# Mutating a nanobody against a Mucispirillum decarboxylase

The target is 3-oxo-tetronate 4-phosphate decarboxylase from Mucispirillum.

Target sequence: MNYAADICEIGRRMYQRELVASNDGNISIRIDKNKVLITPTLTSKGFMKEEDIIMIDLDGNVIKGSKKPSSEYLLHTTVYKMRDDVNAVVHAHPVTVSAFAITGRAVDMSYMPEAFMSLGLFPVAKYARPGTEALAKSIEPFVKICNGCLLANHGAVSWAKDVYSAYYLMEQLEFYCKTSILAERIGTPNIIPVI

Starting nanobody, numbered sequentially along the chain: QVQLVESGGGSVQAGGSLRLSCAASGYTIIKAYIAWFRQAPGKGDERVAVINGGGGSTNYADSVKGRFTISQDNAKNTVYLQMNSLKPEDTALYYCASLRIRSKYDYDVNWGQGTQVTVSS

Co-folded model of the target and the binder:
Amino acid sequence: MNYAADICEIGRRMYQRELVASNDGNISIRIDKNKVLITPTLTSKGFMKEEDIIMIDLDGNVIKGSKKPSSEYLLHTTVYKMRDDVNAVVHAHPVTVSAFAITGRAVDMSYMPEAFMSLGLFPVAKYARPGTEALAKSIEPFVKICNGCLLANHGAVSWAKDVYSAYYLMEQLEFYCKTSILAERIGTPNIIPVI
Amino acid sequence: QVQLVESGGGSVQAGGSLRLSCAASGYTIIKAYIAWFRQAPGKGDERVAVINGGGGSTNYADSVKGRFTISQDNAKNTVYLQMNSLKPEDTALYYCASLRIRSKYDYDVNWGQGTQVTVSS
């Protein structure tokens, strides 16, 4: 298993699926208790090479790598410090998800039964300036109970046991948000009772 | 104020069953998401089951699928975790948590104190 290659593959998918633009977004994998592989700053996530991936500790100190790590590394390390079962974090700016984040609108998972079963709850964390400790603190209430959240006026973050699972949460979230808005636009969504 | 109180823990032989209760006060569970967590000795927290109190949909950790069932009794404002086919590795402190959306950016997160489950071989 090559974790740096996995990060690059997820970056390519994020770019191809238009979940990020320009140099935005970041991906990390925790390879052991105190070591994290993370994407570099100022680099398109669709065009990374394995040597671009940086190893940091949970305090953000660079252990290995020649590039500067993502300026939003605190978002990732906060999740790892609070969840021992999480080994991957994905941050992106999907268009529809970001519209929910800009409006502060909670994502209603009731329109499709599988939405809650796969995504759970994705709350909208309060606005905080990107790249700051305040942003990392804004997600803390949700880290243990959720597998991700929206970031007000910014984007979203997801976390899971591995990087494909964390990425699939982000991909599914964007797909669901788009579906839900389109359903509301063309009619009144039917709510299918589960019980 | 807002409180979650777990009960139903105890000791049981492998293969046995227990039912845990998470009684909520201060708000109604039908407007909340309720999760059961466990913390085994020397291990971190694991979220084992989640229920959407409003619709009853559920989500389970792979480690407990087919053995554990989360359910709710709205009249008693209580969420249950039915644990069947128990194994020694299920030994842990079990606790519940709730998350309720009060308004835009205003989320109410509450944690219980837990109830011990011990499964002997």
């Amino acid at each position: 298993m090559n974790y740096a290659a996995d990060i690059c593959e997820i970056g390519r998918r994020m770019y191809q699926r238009e979940l990020v633009a320009s140099n935005d977004g970041n991906i990390s994998i925790r390879i052991d208790k105190n070591k994290v592989l993370i994407t570099p700053t100022l680099t398109s996530k669709g065009f990374m090479k394995e040597e671009d991936i940086i190893m940091i500790d949970l305090d953000g100190n660079v252990i290995k790598g020649s590039k500067k790590p993502s300026s939003e590394y605190l978002l990732h390390t906060t999740v790892y410090k609070m969840r021992d079962d999480v080994n991957a974090v994905v941050h992106a700016h999907p268009v529809t998800v970001s519209a929910f984040a800009i409006t502060g609108r909670a994502v209603d998972m009731s329109y499709m039964p599988e939405a809650f079963m796969s995504l759970g709850l994705f709350p909208v964390a309060k606005y905080a300036r990107p790249g700051t400790e305040a942003l990392a603190k804004s997600i803390e209430p949700f880290v243990k109970i959720c597998n991700g959240c929206l970031l007000a006026n910014h984007g979203a973050v997801s976390w899971a046991k591995d990087v494909y699972s964390a990425y699939y949460l982000m991909e599914q979230l964007e797909f669901y948000c788009k579906t839900s808005i389109l359903a509301e636009r063309i009619g009144t969504p039917n709510i299918i009772p589960v019980i | 104020q807002v409180q979650l109180v777990e009960s139903g823990g105890g000791s049981v032989q492998a293969g046995g069953s227990l039912r845990l209760s998470c009684a909520a006060s201060g708000y109604t569970i039908i407007k909340a998401y309720i999760a059961w967590f466990r913390q085994a000795p020397g291990k971190g927290d694991e979220r084992v089951a989640v229920i959407n109190g409003g619709g009853g949909s559920t989500n389970y950790a792979d480690s407990v699928k087919g053995r554990f069932t989360i359910s709710q009794d709205n009249a008693k404002n209580t969420v249950y975790l039915q644990m069947n086919s128990l194994k020694p590795e299920d030994t842990a402190l079990y606790y519940c948590a709730s998350l309720r959306i009060r308004s835009k950016y205003d989320y109410d997160v509450n944690w219980g104190q837990g109830t011990q489950v011990t499964v002997s071989s």

All structures here are computer models, and every effect on binding is predicted from them rather than measured.

## 1. I30S and Y107F

The binder bearing I30S and Y107F is predicted to perform like the starting design, which remains the current lead. Position 30, in CDR1, has no steady contact with the target as either isoleucine or serine.

In CDR3, Tyr107 packs against the target's Pro123 and Phe142 and hydrogen-bonds to the backbone of its Val124. Phenylalanine, lacking the hydroxyl, loses that bond and lies against Pro141 and Phe142 instead, while the binder's Val109 also settles onto Pro141. The bond appears dispensable, perhaps because nonpolar packing makes up for it.

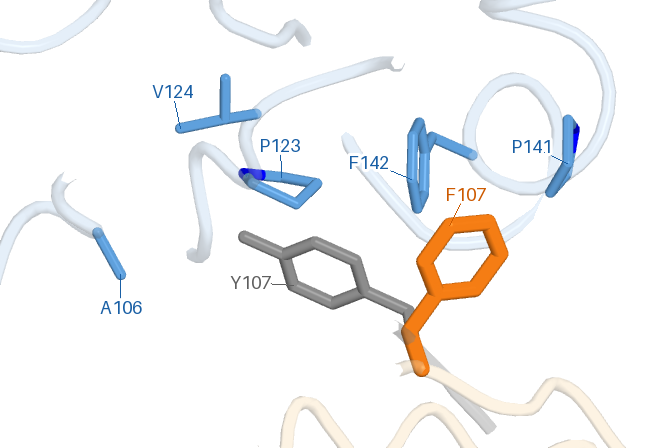
Y107F near the target's Pro123, Val124, Pro141 and Phe142, with the old side chain in gray, the new one in orange and target residues in blue. Throughout, dashed lines are the polar contacts of just the one model drawn; the description keeps to bonds found in a majority of the models.

## 2. Y107P and V109I

The predicted binding call for Y107P with V109I is a loss, so neither is kept. Pro107 still packs against the target's Pro123 and Phe142, without the bond to Val124. Further along CDR3, Val109 only grazes the target's Pro141, whereas the larger isoleucine rests on both Pro141 and Phe142.

The binder's Lys104 also loses its hydrogen bond to the target's Thr103 backbone. The pair may have nudged the loop out of place, but the cost can't be assigned to either mutation.

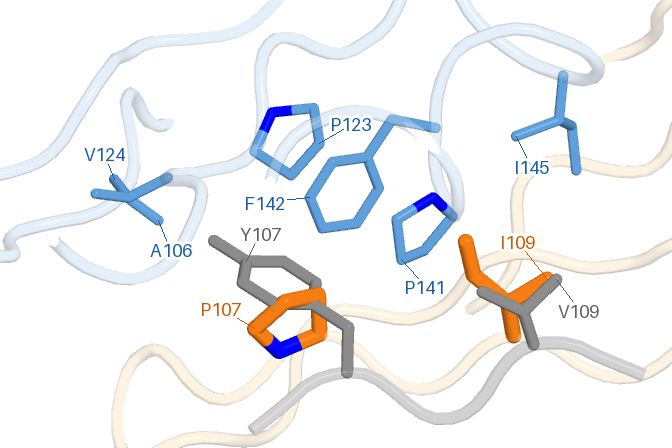
Y107P and V109I beside the target's Pro123, Val124, Pro141, Phe142 and Ile145.

## 3. L99R

Should the binder carry L99R, its predicted affinity falls sharply, and the mutation is dropped. Leu99 in CDR3 sits against the target's Leu121, Phe142 and Ile145, an entirely hydrophobic group. With arginine there, modelling finds no reliable binding arrangement. A likely reason is that a long, charged side chain is costly to bury where nothing can replace the water around it.

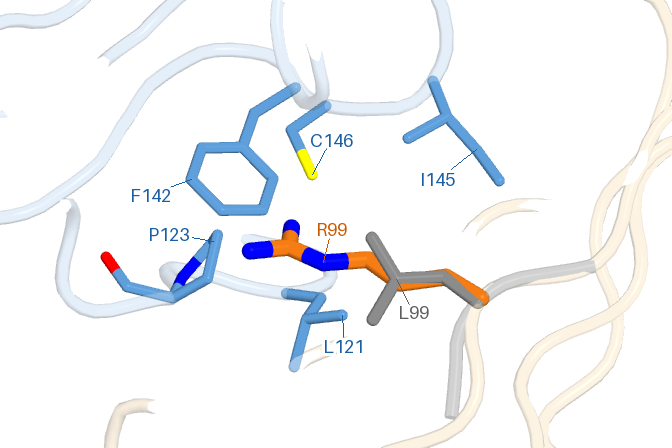
L99R, overlaid on the earlier design's pose, among the target's Leu121, Pro123, Phe142, Ile145 and Cys146.

## 4. Y105F

With Y105F, the predicted affinity stays where it was, and the current lead stands. Tyr105 in CDR3 lies against the target's Gly104, Val124, Lys126 and Ala152, and phenylalanine keeps all of those contacts. This mutation removes only the hydroxyl, so that group seems to contribute little.

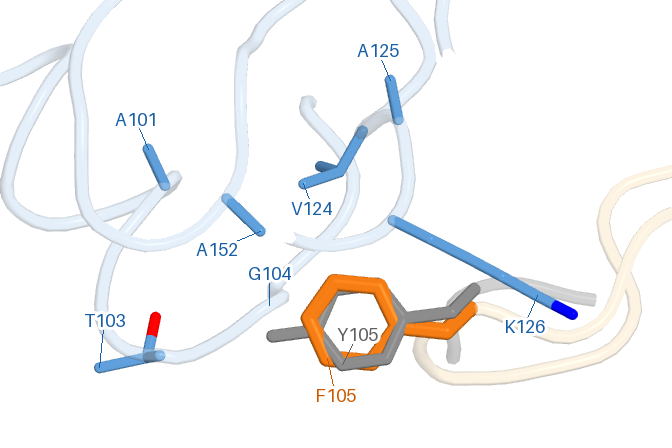
Y105F with the target's Gly104, Val124, Ala125, Lys126 and Ala152.

## 5. V50H and G56A

The binder bearing V50H and G56A, both in CDR2, is expected to match the current lead, and neither mutation is adopted. Val50 has no consistent target contact here, while histidine reaches the target's Phe116. Position 56 just brushes the target's Val194 as either glycine or alanine. The new contact brings no net benefit, possibly because partly burying a polar ring costs about as much as its packing returns.

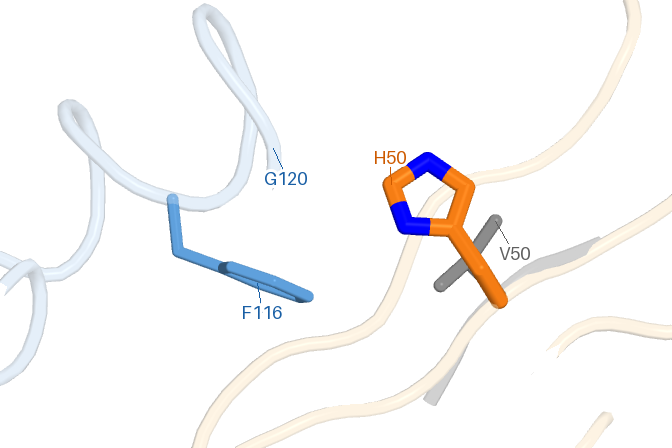
V50H near the target's Phe116 and Gly120.

## 6. S98M and Y107F

The computed call for S98M with Y107F is a large loss, and the pair is discarded. In the current lead, Ser98 of CDR3 only skims the target's Ile145, and Tyr107 has its contacts with Pro123, Val124 and Phe142. The variant yields no trustworthy complex to compare.

Y107F was tolerated in variant 1, so suspicion falls on methionine or on the combination. A long side chain next to the binder's Leu99 might disturb the base of the loop.

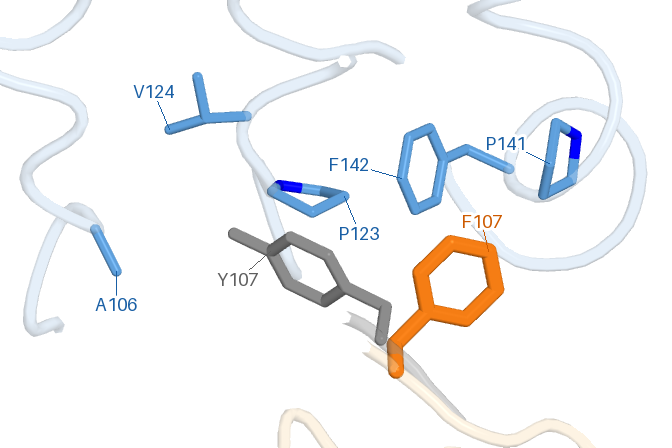
Y107F beside the target's Pro123, Val124, Pro141 and Phe142.

## 7. S98N

Should the binder carry S98N alone, its affinity is expected to hold steady, so Ser98 stays. Asparagine makes the same glancing contact with the target's Ile145 that serine does. The position evidently accepts another fairly small polar residue, which fits the idea that methionine's length or hydrophobicity mattered in variant 6.

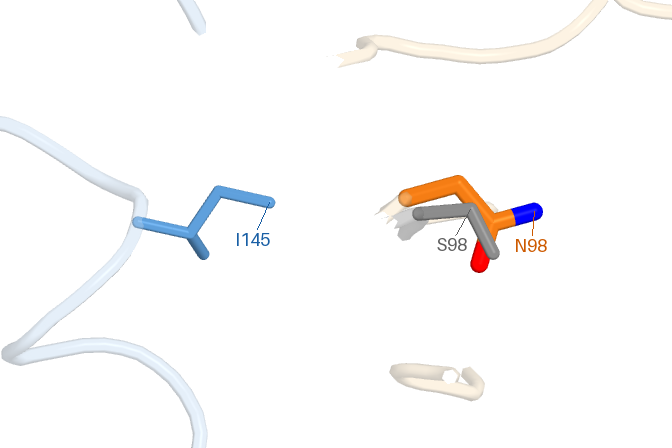
S98N next to the target's Ile145.

## 8. A35T and Y105N

With A35T and Y105N, the modelled affinity is about the same, and the current lead is retained. Ala35 in CDR1 has no steady contact, whereas threonine just reaches the target's Ile145. The binder's framework Arg47 also comes to pack on that isoleucine.

Asn105 only brushes the target surface around Gly104, Val124, Lys126 and Ala152 that tyrosine covered. Either the ring matters less than its contacts suggest, or the additions at Ile145 offset its removal.

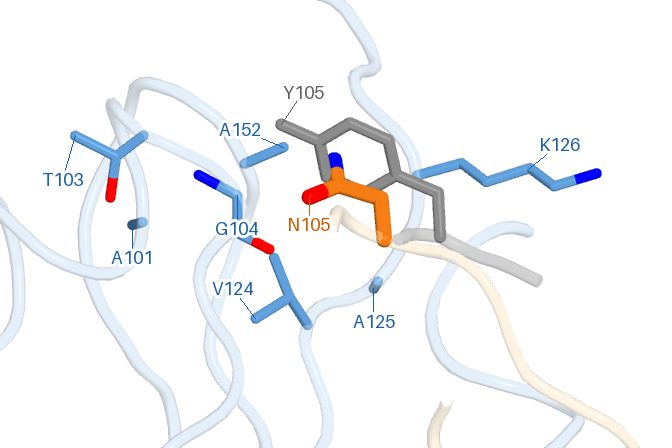
Y105N by the target's Gly104, Val124, Ala125, Lys126 and Ala152.

## 9. I101L

The binder bearing I101L is predicted to outperform the current lead and takes its place. Ile101 in CDR3 is marginally in contact with the target's Ala106 and Leu121, and leucine keeps only the light touch on Ala106. Elsewhere, the binder's Arg47 gains packing on the target's Ile145.

These contacts don't really explain the gain, since the same Arg47 contact appeared in variant 8 without one. Leucine branches farther from the backbone than isoleucine, which may let CDR3 sit more comfortably.

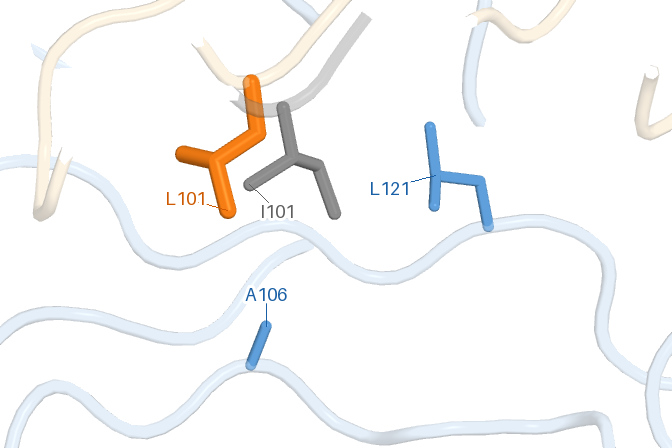
I101L near the target's Ala106 and Leu121.

## 10. L99N and Y107K

The predicted call for L99N with Y107K is a heavy loss, leaving the I101L design as the current lead. Leu99 and Tyr107 together cover the target's Leu121, Pro123, Phe142 and Ile145. Replacing them with an amide and a charged amine leaves no convincing bound model.

The effects can't be separated, but this agrees with L99R in suggesting that polar side chains suit this hydrophobic patch poorly.

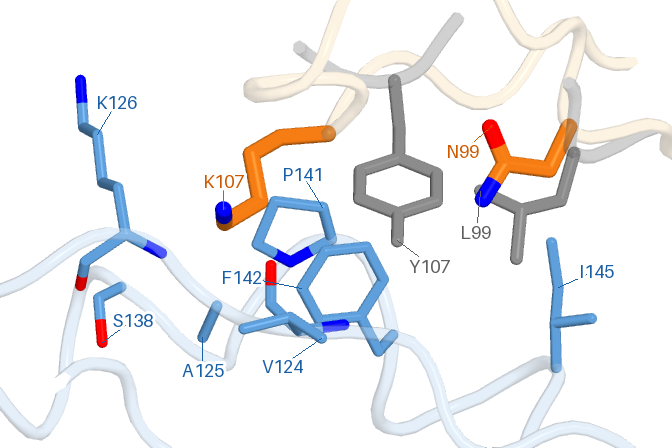
L99N and Y107K, overlaid on the earlier design's pose, near the target's Val124, Pro141, Phe142 and Ile145.

## 11. I34V, N52D and Y107P

Should the binder carry I34V, N52D and Y107P, its computed affinity drops steeply, and the set is rejected. Position 34 in CDR1 has no steady target contact before or after. In CDR2, Asp52 packs on the target's Phe116 just as the similarly shaped asparagine did. Pro107 keeps Phe142 but gives up tyrosine's contacts with the target's Pro123 and Val124.

The binder's Leu99 picks up Pro123 and its Val109 picks up Phe142, while Arg47 comes off Ile145. This modest reshuffling doesn't account for so large a drop or single out a cause.

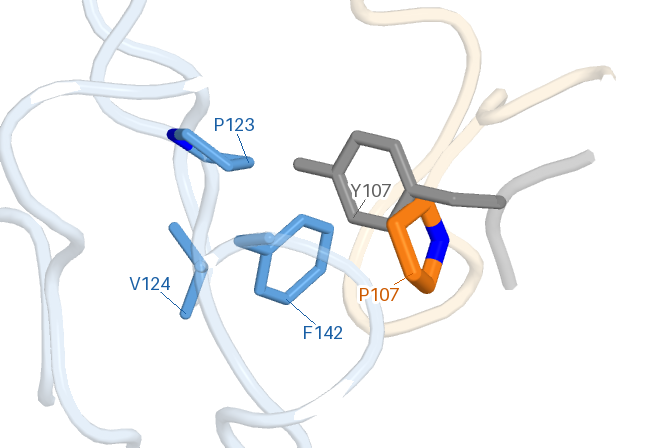
Y107P with the target's Pro123, Val124 and Phe142.

## 12. G55T, S57G and Y107P

With G55T, S57G and Y107P, the predicted affinity falls a long way, so the current lead is unchanged. In that design, Gly55 of CDR2 forms a backbone-to-backbone hydrogen bond with the target's Val194, Ser57 rests on Phe116, and Tyr107 engages Pro123, Val124 and Phe142.

The variant has no dependable docked structure. Branched threonine may strain a glycine-rich turn, and Gly57 has no side chain to offer Phe116, but neither idea is tested separately from the proline.

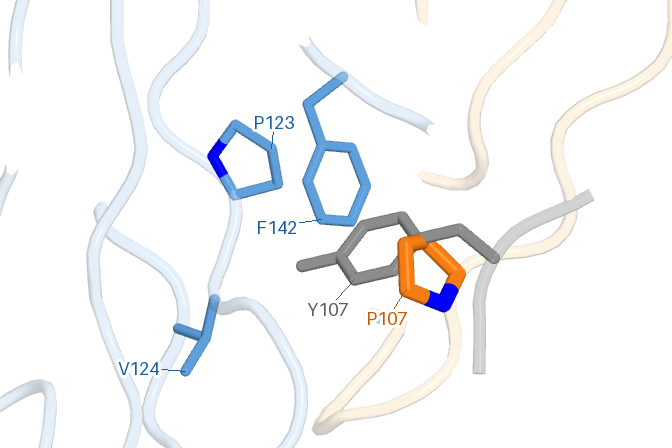
Y107P shown against the target's Pro123, Val124 and Phe142.

## 13. G54A

The binder bearing G54A is predicted to do about as well as the current lead, so Gly54 stays. Neither residue makes lasting contact with the target. This spot in CDR2 seems to have room for a methyl group, but nothing to gain from one.

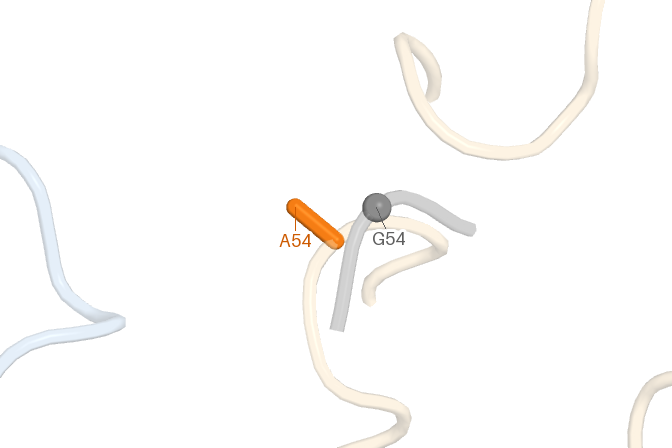
G54A, with no target residue close enough to be drawn.

## 14. G55A, G56L and A97K

The modelled call for G55A, G56L and A97K is a large loss, and none is carried forward. CDR2 lets go of the target's Val194, losing both the Gly55 backbone bond and the light touch from Gly56. In CDR3, Ala97 packs on the target's Ile145, whereas lysine hardly reaches it.

The whole binder shifts. Its Tyr33 leaves the target's Phe116 for Gly120 and a hydrogen bond to Asn147, its Phe37 leaves Ile145, and its Asp45 trades a salt bridge with Lys144 for a backbone hydrogen bond. A long, charged residue beside the target's Ile145 is a plausible cause, though the CDR2 mutations could contribute.

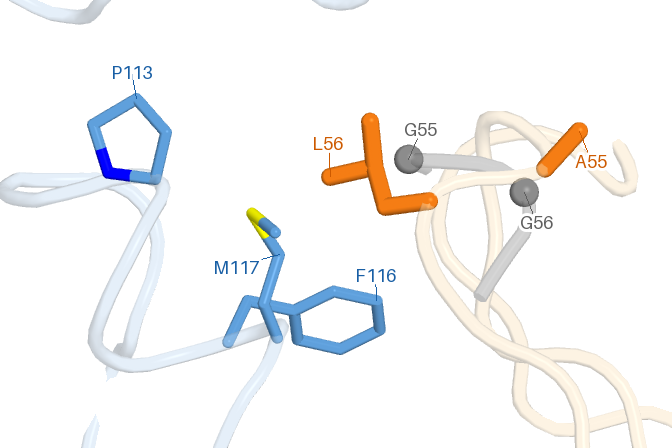
G55A and G56L near the target's Pro113, Phe116 and Met117, with the old binder overlaid on the new pose.

## 15. N52D, G55S and Y107P

Should the binder carry N52D, G55S and Y107P, its predicted affinity rises, and this variant becomes the current lead. Asp52 stays on the target's Phe116, while Ser55 only grazes Val194, without glycine's backbone bond. Pro107 exchanges the target's Pro123 and Val124 for Pro141 and keeps Phe142, a sensible setting for a compact nonpolar ring.

The binder's Ala35 now packs on the target's Ile145, and its framework Asp45 and Arg47 gain backbone hydrogen bonds to Asp84 and Asp85, respectively. In return, the binder's Phe37 comes off Ile145, Leu99 off Leu121 and Tyr105 off Gly104.

No single mutation earns the credit. Y107P was in losing variants 2, 11 and 12, so its value appears to depend on its company. Variant 11 differs from this one only in having I34V and lacking G55S.

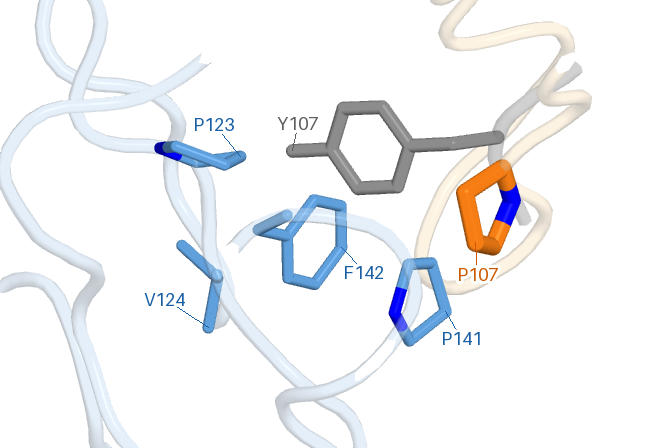
Y107P among the target's Pro123, Val124, Pro141 and Phe142.

## 16. I34V

With I34V alone, the predicted affinity falls, so Ile34 is kept. Neither side chain steadily touches the target. Even so, the binder's Ala35 loses its packing on the target's Ile145, Val50 loses the packing it now has on Phe116, and Asn59 loses a hydrogen bond to the Phe116 backbone.

Position 34 usually points into a nanobody's core, so trimming it may unsettle the residues that do face the target. That could also be part of what happened in variant 11.

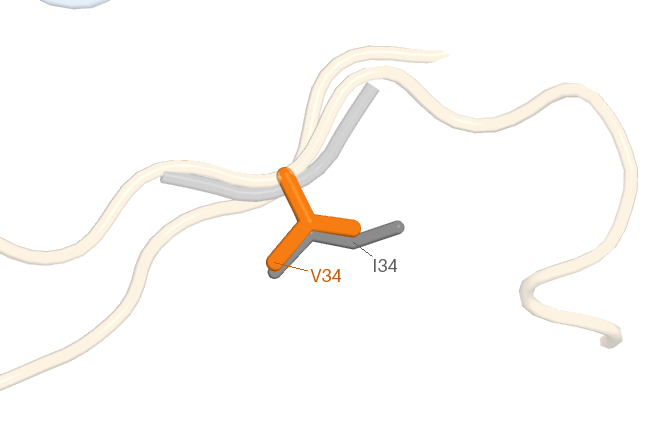
I34V, with no target residue near enough to be shown.

## 17. A35F and V109W

The binder bearing A35F and V109W is predicted to fall far short of the current lead and is set aside. Ala35 already packs on the target's Ile145, and Val109 on its Pro141. With large aromatic rings at both sites, no credible complex emerges. Overcrowding is a reasonable inference, although either ring could be responsible.

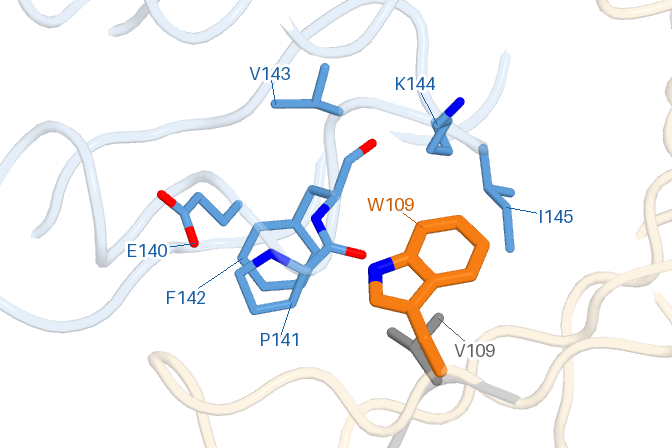
V109W, overlaid on the earlier design's pose, beside the target's Glu140, Pro141, Phe142, Lys144 and Ile145.

## 18. T28S and I30S

The predicted call for T28S with I30S is a gain, and both are kept. Neither CDR1 position has steady target contact before or after. Elsewhere, the binder's Phe37 regains the target's Ile145 while Leu99 loses it.

That exchange doesn't clearly explain the improvement. Smaller, unbranched side chains may relax CDR1, but neither mutation was tested alone, and I30S was part of the neutral variant 1.

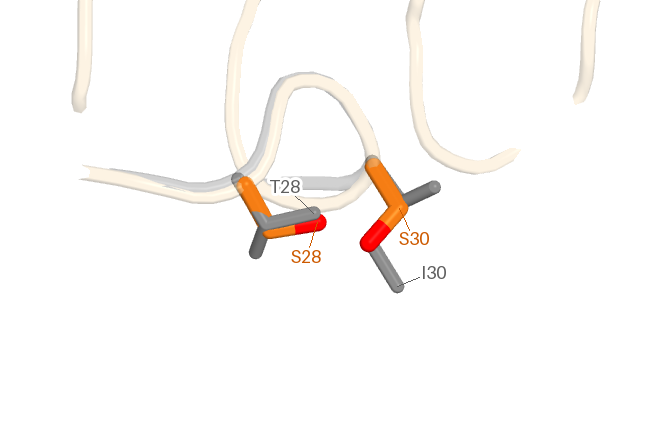
T28S and I30S, with no target residue within drawing range.

## What the predictions favor against this target

Variant 18 is the best design overall and is predicted to bind far better than the start. It carries T28S, I30S, N52D, G55S, I101L and Y107P, and its interface is modelled with confidence.

Final sequence: QVQLVESGGGSVQAGGSLRLSCAASGYSISKAYIAWFRQAPGKGDERVAVIDGGSGSTNYADSVKGRFTISQDNAKNTVYLQMNSLKPEDTALYYCASLRLRSKYDPDVNWGQGTQVTVSS

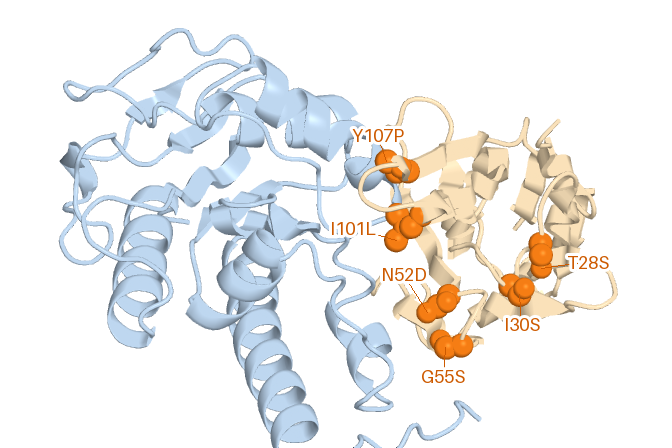
The whole final complex, with the target in pale blue, the binder in pale orange and side chains that differ from the start as orange spheres.

The predictions favor close-fitting nonpolar side chains on the target's Pro141, Phe142 and Ile145. The binder supplies Leu99, Pro107 and Val109 for the first two, and small Ala35 and aromatic Phe37 for the isoleucine. Leucine is preferred to isoleucine at binder position 101, where it ends up on the target's Pro123. Position 107 accepts tyrosine, phenylalanine or proline, depending on the other mutations.

The target's Phe116 is a second packing site, covered by the binder's Tyr33, Val50, Asp52, Ser57 and Asn59, with Asn59 also hydrogen-bonding to the backbone of Phe116 and Met117. At the other end of the interface, the binder's Lys104 bonds to the target's Thr103 backbone, and Tyr105 lies along Val124 to Lys126 with no apparent need for its hydroxyl.

The framework takes part too. Its acidic Asp45 and Asp62 pair with the target's Lys144 and Lys161, and its Trp111 packs on Lys144. The binder's Arg47 hydrogen-bonds along the target's Ile145 to Asn147, despite sitting near the like charge of Arg83. None of these was mutated, so their importance is inferred from contacts.

The clearest things to avoid are arginine at binder position 99 and shortening Ile34 to valine. Evidence from combined mutations also argues against other polar residues at 99, lysine at 97 or 107, methionine at 98, and large aromatics at 35 and 109. Beyond that, the predictions favor conservative changes around the existing interface, including at positions that hardly meet the target.